User: The target is peptide-methionine (S)-S-oxide reductase from Rhodobacterales, possibly just one domain of it. The site is a face of beta strands with adjoining loops, and the binder is an antibody Fv.

Target: MTPPADLPALLAAVPAGTSTGRACDKRYIVTRNQFNAGRSTKLVAEELGGGDYISMNFYNLASGPRLYPCEMPAEKVIAFLRAYVADPVPTPCAD

Starting design: VH: QVQLQQSGPRLVRPSQTLSLTCAISGDSISREFILWSWIRQSPSRGLEWLGRTYYFDEWYNDYAVSVKSRITVNPDTSRNQFTLQLNSVTPEDTALYYCARADLKEYSWGFDYWGQGTLVTVSS VL: QSALTQPASVSGSPGQSITISCTGTSSDGGDFHFLSWYQQHPDKAPKVLLYDVSKRASGVSSRFSGSKSGNTASLTISGLQAEDQADYHCSSSALRRGVVFGGGTKLTVL

This is the structural model for those sequences.
């Protein structure tokens, strides 16, 4: 399906790889991976301690961007991304 | 190097609580992005994930639906270890029990270090 | 809910390539969240081979490769060697915060 115009920017604001953040007073572990030279994005978010789960694929196709939620409504994924704020990236612990 | 050393009784009677300990060296139990799990293995069921504990400003647990009513996984930060308690055991809980680590920053959700295994028999 | 199906056994001769499948159910969309493969020799704990479908763990030979098509993931071992004789397990995160293992595959090297 065709995502809203703000979705690509919302996805880009999620740190690459695995990180944490918040949406609607819930905390999540979020993994964002890109494939095919950045043309494909997979995002999975799992609420800490259980309860909520977000899964989606996003593709930059020649025909335009496409959002594919995994076993959930697209509006759930869109609402999550619009509410999501990543935690600050911690300073790496040096040896 | 990370090492997981298991301890605990090998024989447990039906209806009692199975208790196992996993001691960690070379890593910290409270390190963020690390999931500390218990997994068991039997000939009839293969590998079966039971539950985990992990820390992000506070402690969290996730448990397999099949054991959720009977299981507790607790961290012990002072001893750098975590425990499994499985209540009301039956002979179907007889298995080889492992503790395992997943480092979400290194191997994603894959288990990169495992304990040596503890064969627990539930029998009269 | 999801289950991962593997063949109970496979066999091959030294030097051959073999493939072990791991098939999810259509009810979870075949979505292999964070799929991993493990090798387990007798009387030893499992050892991670691959994570995220196709990425090799540190020190794992390039003879081991992984792929996914639809709801089936595959572990391929090329140039089969005697020490590859072991049990092989796939796993994925369940859609709702669990880890699911496949039933395991015993590889025999003839």
């Amino acid at each position: 399906m065709t995502p809203p115009a703000d979705l690509p920017a919302l996805l880009a604001a999620v740190p690459a790889g695995t990180s944490t953040g918040r949406a609607c007073d819930k905390r999540y572990i979020v993994t964002r991976n890109q494939f095919n030279a950045g043309r494909s994005t997979k995002l999975v978010a799992e609420e800490l301690g259980g309860g909520d789960y977000i899964s989606m694929n996003f593709y930059n196709l020649a025909s335009g961007p496409r959002l594919y939620p995994c076993e959930m409504p697209a509006e759930k994924v869109i609402a999550f991304l619009r509410a999501y704020v990543a935690d600050p990236v911690p300073t790496p612990c040096a040896d | 190097q990370v090492q997981l050393q298991q301890s605990g009784p090998r024989l447990v009677r039906p209806s009692q609580t199975l208790s196992l300990t996993c001691a960690i060296s070379g890593d910290s139990i409270s390190r963020e992005f690390i999931l500390w799990s218990w997994i068991r293995q039997s000939p009839s069921r293969g590998l079966e994930w039971l539950g985990r504990t992990y820390y992000f400003d506070e402690w969290y647990n996730d448990y397999a639906v099949s054991v959720k009513s009977r299981i507790t996984v607790n961290p012990d930060t002072s001893r750098n270890q975590f425990t499994l308690q499985l209540n009301s055991v039956t002979p179907e809980d007889t298995a080889l029990y492992y503790c395992a680590r997943a480092d979400l920053k290194e191997y994603s959700w894959g288990f990169d270090y495992w304990g040596q295994g503890t064969l627990v028999t539930v029998s009269s | 809910q999801s289950a991962l199906t593997q063949p109970a056994s496979v066999s091959g001769s030294p030097g051959q390539s073999i493939t072990i499948s791991c098939t999810g159910t259509s009810s979870d969309g075949g979505d292999f969240h964070f799929l991993s493969w493990y090798q387990q020799h007798p009387d030893k704990a499992p050892k991670v081979l691959l994570y995220d479908v196709s990425k090799r763990a540190s020190g794992v030979s390039s003879r081991f490769s992984g792929s996914k098509s639809g709801n089936t993931a595959s572990l391929t071992i090329s140039g089969l060697q005697a020490e590859d004789q072991a049990d092989y397990h796939c796993s994925s995160s369940a859609l709702r915060r669990g880890v699911v293992f496949g039933g395991g595959t015993k590889l025999t090297v003839l």

How should I read the comparisons?

Model: All structures and outcomes here come from a structural model, so they are plausible predictions that no measurement has confirmed. HC and LC mark the binder's heavy and light chains, each numbered sequentially rather than by an antibody scheme.

User: What does LC Phe34Met do?

Model: This CDR-L1 phenylalanine rests against target Thr31 and Val44. With methionine, predicted affinity is about the same. Both contacts persist, although LC Leu95 leaves target Tyr53. The starting design stays.

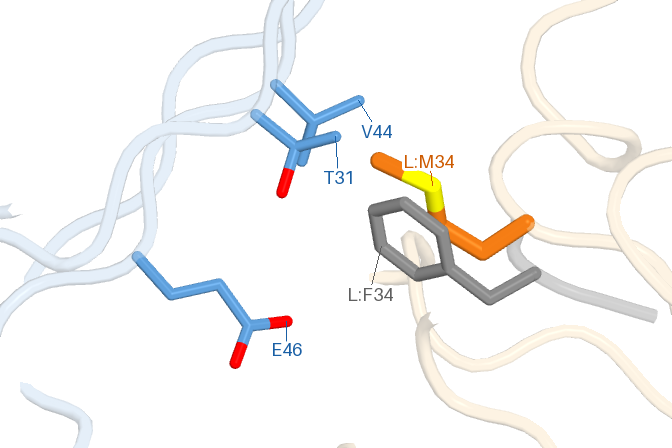
LC Phe34Met, with the old side chain gray, the new one orange, and target Thr31, Val44 and Glu46 blue. Dashes in these pictures mark polar contacts in a single prediction; the description keeps to bonds found in a majority of the models.

User: And LC Ser26Thr?

Model: The serine, also in CDR-L1, only grazes target Glu71. Predicted affinity holds level. Threonine makes the same marginal contact and is not kept.

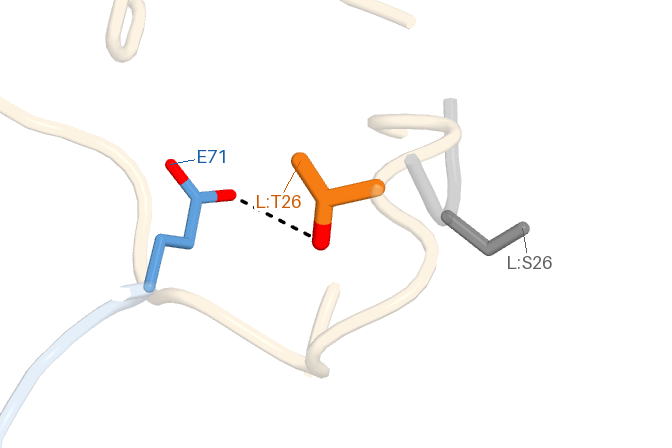
LC Ser26Thr beside target Glu71.

User: What about HC Phe33Pro?

Model: This CDR-H1 ring lies across target Thr18, Ser19 and Thr20. The mutant is expected to be a weaker binder and is set aside. It cannot be placed reliably on the target; proline probably covers less of the strand and may distort the loop.

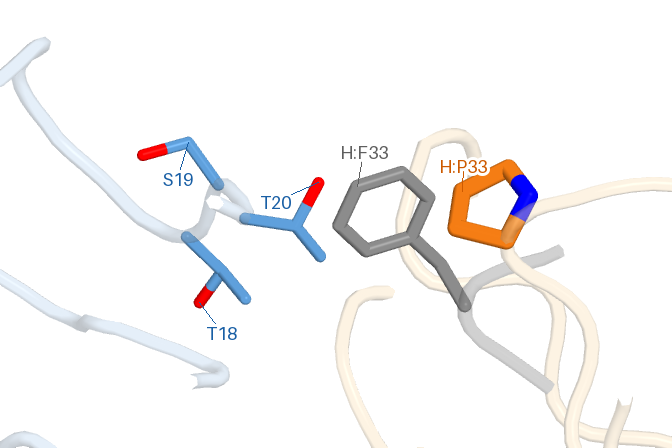
HC Phe33Pro with target Thr18, Ser19 and Thr20.

User: How does LC Asp52Ser fare?

Model: The CDR-L2 aspartate brushes target Asn33. Predicted affinity hardly moves, so aspartate stays. Serine has no lasting contact, which suggests that light touch contributes little.

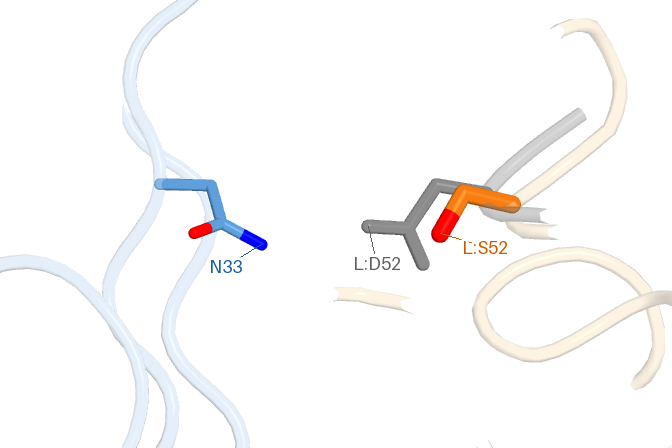
LC Asp52Ser near target Asn33.

User: What happens with HC Tyr60Met?

Model: The CDR-H2 tyrosine covers target Leu48 and Gly49. Predicted affinity falls, and tyrosine is retained. Methionine reaches only Leu48, while HC Trp109 loses target Glu46. A broad ring may fit this target loop better.

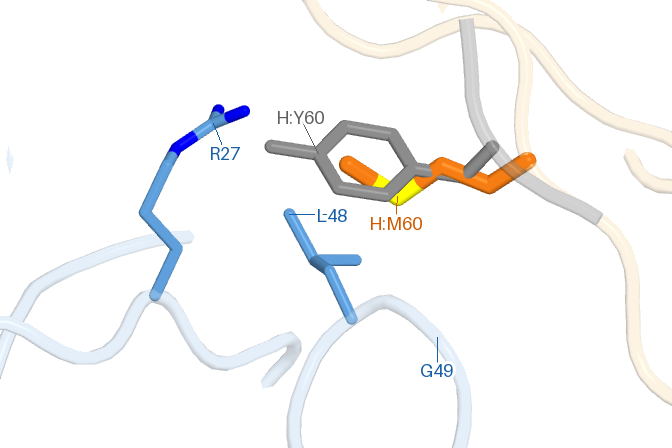
HC Tyr60Met with target Arg27, Leu48 and Gly49.

User: And LC His33Gln?

Model: This CDR-L1 histidine touches target Lys42, Val44 and Tyr53, hydrogen bonding to the last. Binding is expected to be similar, so histidine stays. Glutamine keeps Val44 and bonds to target Ser55, perhaps an even trade. Target Glu46 now meets LC Leu95 instead of HC Trp109.

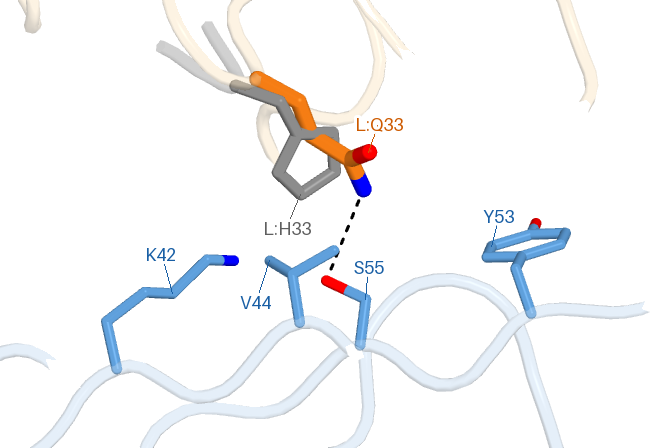
LC His33Gln among target Lys42, Val44, Tyr53 and Ser55.

User: What does LC Arg96Pro do?

Model: The CDR-L3 arginine has no persistent target contact. Predicted affinity rises, making this the best design so far. Proline has no persistent contact either, so contacts do not explain the gain; it may stiffen the loop in a useful shape.

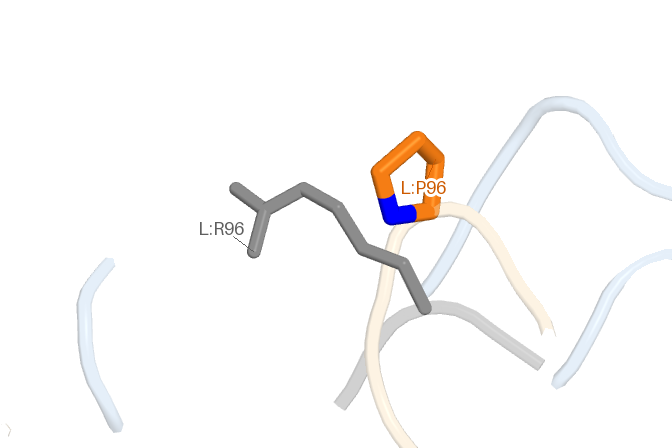
LC Arg96Pro, with no target residue close enough to draw.

User: On that background, what about LC Asp31Arg?

Model: The CDR-L1 aspartate sits near target Glu71, another negative charge. Predicted affinity is essentially unchanged, and the substitution is not kept. Arginine forms a salt bridge with Glu71, and LC His33 and Leu95 gain contacts with target Lys42 and Val44, respectively. However, HC Asp62 and LC Asp28 lose hydrogen bonds to the target backbone at Gly50 and Glu71, possibly cancelling the benefit.

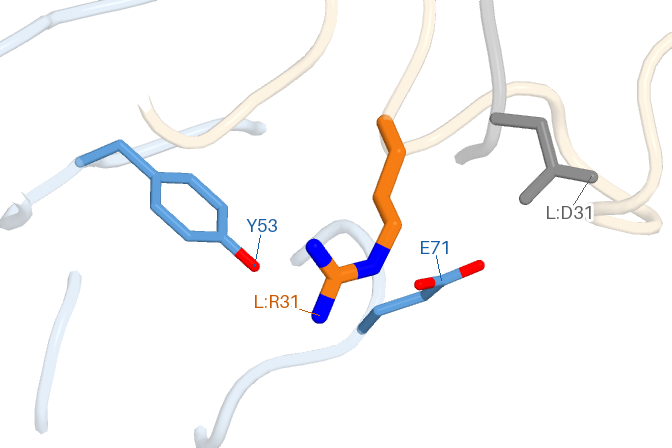
LC Asp31Arg with target Tyr53 and Glu71.

User: How does LC Phe34Met fare with LC Pro96 present?

Model: Phenylalanine again lies on target Thr31 and Val44. This time the mutant is expected to be a weaker binder, so phenylalanine stays. Methionine holds only Val44, and LC His33 loses its bond to target Ser55. New contacts from HC Trp109, LC His33 and LC Asp52 apparently do not compensate. Tolerance of methionine seems to depend on its surroundings.

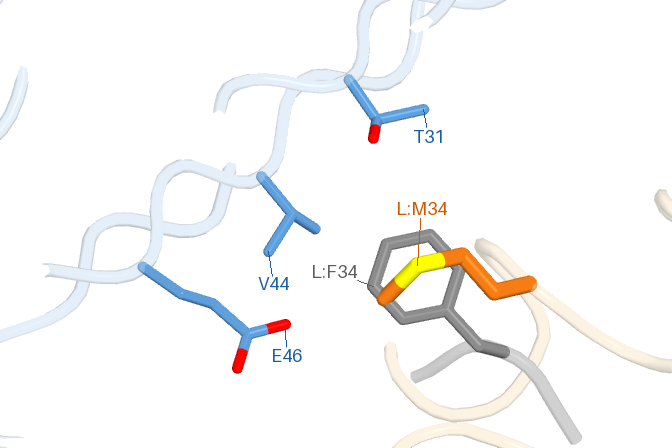
LC Phe34Met with target Thr31, Val44 and Glu46.

User: What about HC Phe56Asp/Tyr60Gln?

Model: In CDR-H2, Phe56 nestles against target Thr20, Ile29 and Leu48, with its backbone bonded to target Arg27. HC Tyr60 also touches Leu48. Predicted affinity falls sharply, and the pair is dropped. No dependable bound arrangement emerges. Polar side chains probably suit this hydrophobic patch poorly, but their separate effects are unknown.

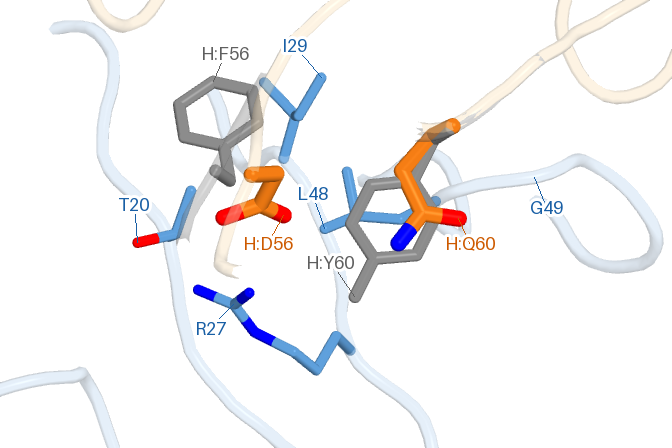
HC Phe56Asp/Tyr60Gln laid onto the earlier design's pose, with target Thr20, Arg27, Ile29 and Leu48.

User: And HC Leu104His?

Model: This CDR-H3 leucine sits against target Thr18 and Ile29. The mutant is expected to be a much weaker binder, so leucine remains. Histidine touches both residues, but HC Lys105 loses its hydrogen bond to the Thr18 backbone. That hardly explains so large a drop; a polar ring may fit badly beside Ile29.

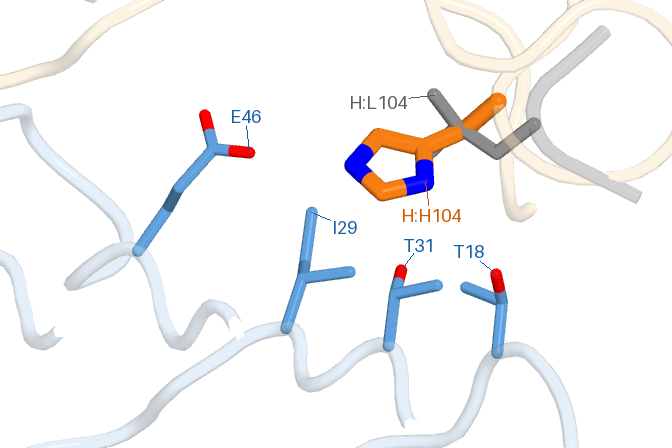
HC Leu104His with target Thr18, Ile29, Thr31 and Glu46.

User: What does HC Tyr107Gly do?

Model: This CDR-H3 tyrosine has no stable hold on the target. Predicted affinity stays about level, plausibly because there is little to lose. Glycine makes no stable contact either and is not adopted.

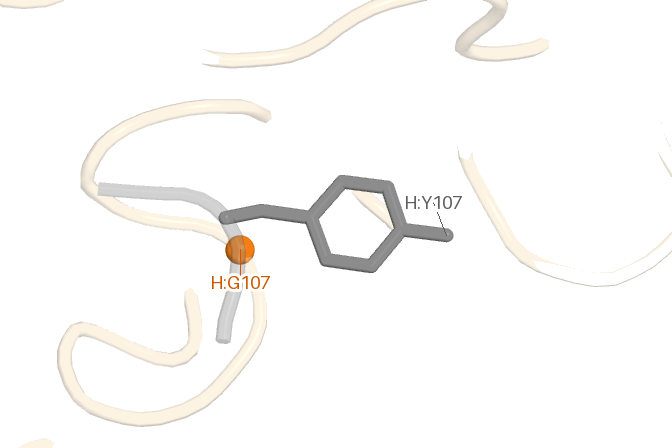
HC Tyr107Gly, with no target residue near enough to show.

User: What about HC Trp109Arg/LC Asp31Arg?

Model: The CDR-H3 tryptophan leans on target Ile29 and Glu46, while the aspartate lies near target Glu71. Predicted affinity rises, and this becomes the best design so far. HC Arg109 forms a salt bridge with Glu46 and a hydrogen bond to target Thr31. LC Arg31 only skims target Tyr53, Cys70 and Glu71, and LC Pro96 gains contact with target Asp52. Since LC Asp31Arg alone is neutral, the charge pairing at Glu46 is the likelier cause.

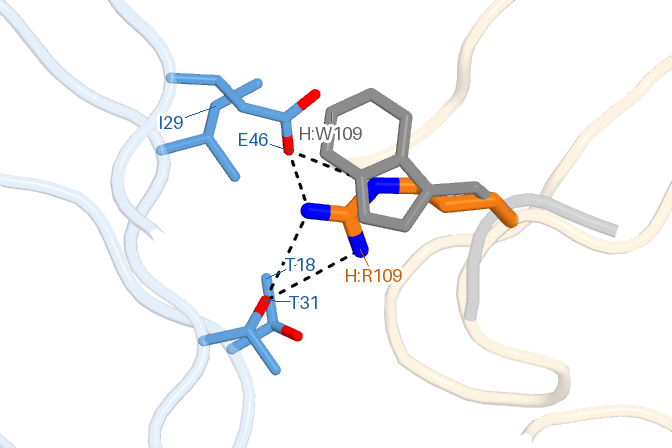
HC Trp109Arg with target Thr18, Ile29, Thr31 and Glu46.

User: And LC Arg31Asp/Pro96Arg?

Model: LC Arg31 has those glancing contacts, and LC Pro96 rests on target Asp52 and Tyr53. Restoring both starting residues lowers predicted affinity, so neither is taken back. Aspartate has no steady partner, although LC Arg96 touches and hydrogen bonds to Tyr53, and LC Leu95 gains target Val44. Losing proline's rigidity could be responsible, but this pair does not isolate it.

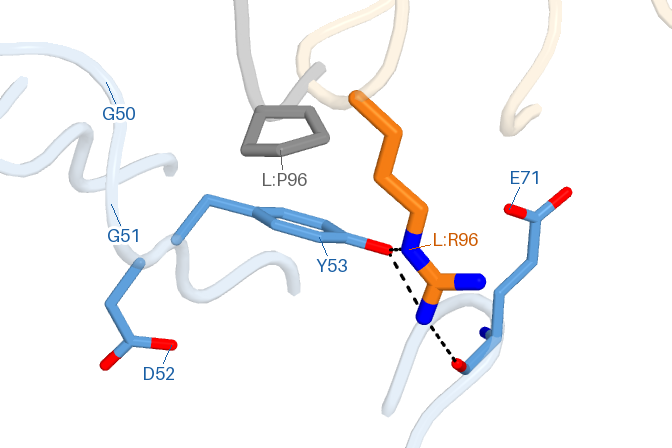
LC Pro96Arg with target Gly50, Gly51, Asp52, Tyr53 and Glu71.

User: What happens with HC Leu35Phe?

Model: The CDR-H1 leucine makes no consistent target contact. The mutant is expected to be a stronger binder and becomes the best design so far. Phenylalanine reaches target Ile29, probably filling spare room. HC Tyr107 now meets target Gly17 and Asn33, and LC Asp52 bonds to Asn33, although target Thr18 loses its packing with HC Leu104 and its bond with HC Lys105.

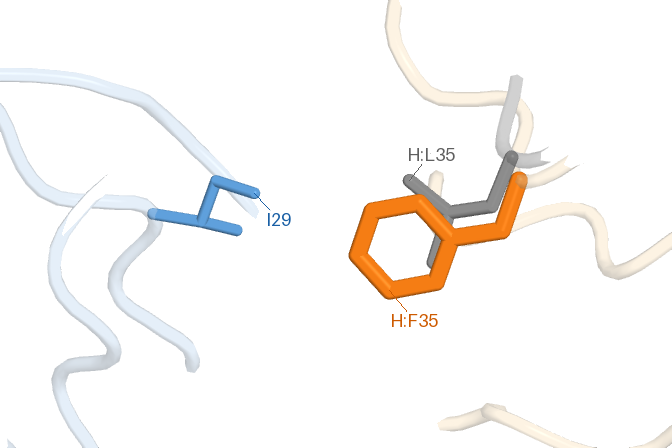
HC Leu35Phe beside target Ile29.

User: How does HC Arg109Trp/Gly110Ala fare?

Model: The arginine bonds to target Thr31 and Glu46, while the neighbouring glycine has no regular contact. Predicted affinity falls, and both are retained. Tryptophan lies against target Ile29 and Glu46, and alanine finds no partner. LC His33 gains contacts, but HC Tyr107 loses target Gly17 and Asn33, and LC Arg31 loses target Cys70. The missing salt bridge is a likely cause, though alanine may contribute.

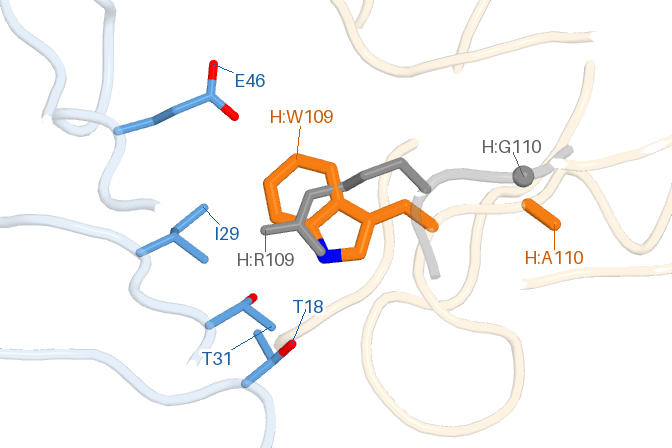
HC Arg109Trp/Gly110Ala with target Thr18, Ile29, Thr31 and Glu46.

User: And HC Leu104Asp?

Model: The leucine now touches target Ile29 and bonds through its backbone to target Thr18. Predicted affinity falls steeply, so leucine stays. The mutant has no trustworthy placement. As with histidine, a polar group seems unwelcome here, and nearby target Glu46 may repel aspartate.

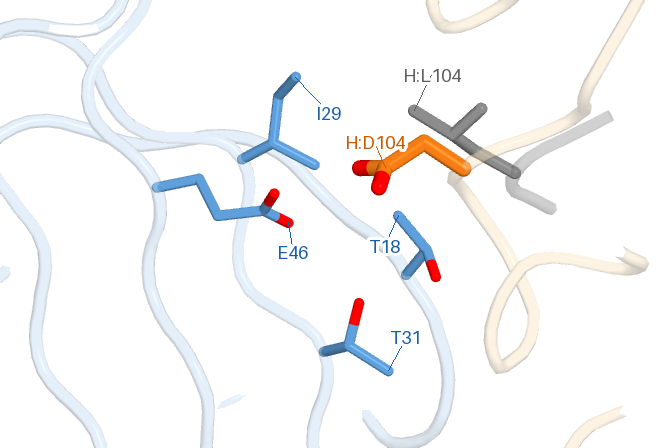
HC Leu104Asp laid onto the earlier design's pose, with target Thr18, Ile29, Thr31 and Glu46.

User: Which design is best overall?

Model: The one carrying HC Leu35Phe/Trp109Arg and LC Asp31Arg/Arg96Pro. It is expected to be a much stronger binder than the start, and its interface is modelled with confidence.

Its sequence: VH: QVQLQQSGPRLVRPSQTLSLTCAISGDSISREFIFWSWIRQSPSRGLEWLGRTYYFDEWYNDYAVSVKSRITVNPDTSRNQFTLQLNSVTPEDTALYYCARADLKEYSRGFDYWGQGTLVTVSS VL: QSALTQPASVSGSPGQSITISCTGTSSDGGRFHFLSWYQQHPDKAPKVLLYDVSKRASGVSSRFSGSKSGNTASLTISGLQAEDQADYHCSSSALPRGVVFGGGTKLTVL

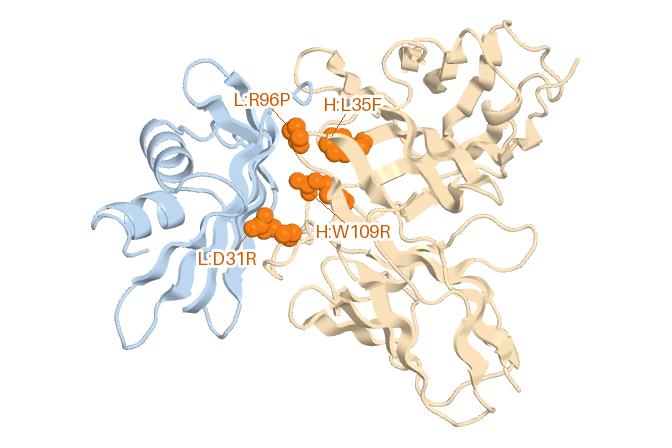
The final complex, with the target pale blue, the binder pale orange and side chains that differ from the start as orange spheres.

User: What does this target want from a binder?

Model: The predictions favor hydrophobic cover over target Thr18 to Thr20, Ile29 and Leu48, supplied by aromatic rings at HC 33, 35, 56 and 60 and leucine at HC 104. Beside that patch they favor complementary charge, notably HC Arg109 against target Glu46; HC Asp57 also pairs with target Arg27, though no mutant tests it. On the light chain, they prefer proline at 96 and phenylalanine at 34, the latter over target Thr31 and Val44.

The single substitutions at LC 26, 31, 33 and 52 and HC 107 matter little in the backgrounds examined, even when one adds a salt bridge. The predictions argue against proline at HC 33 and methionine at HC 60, and most strongly against polar or charged replacements at HC 104, or at HC 56 and 60 together.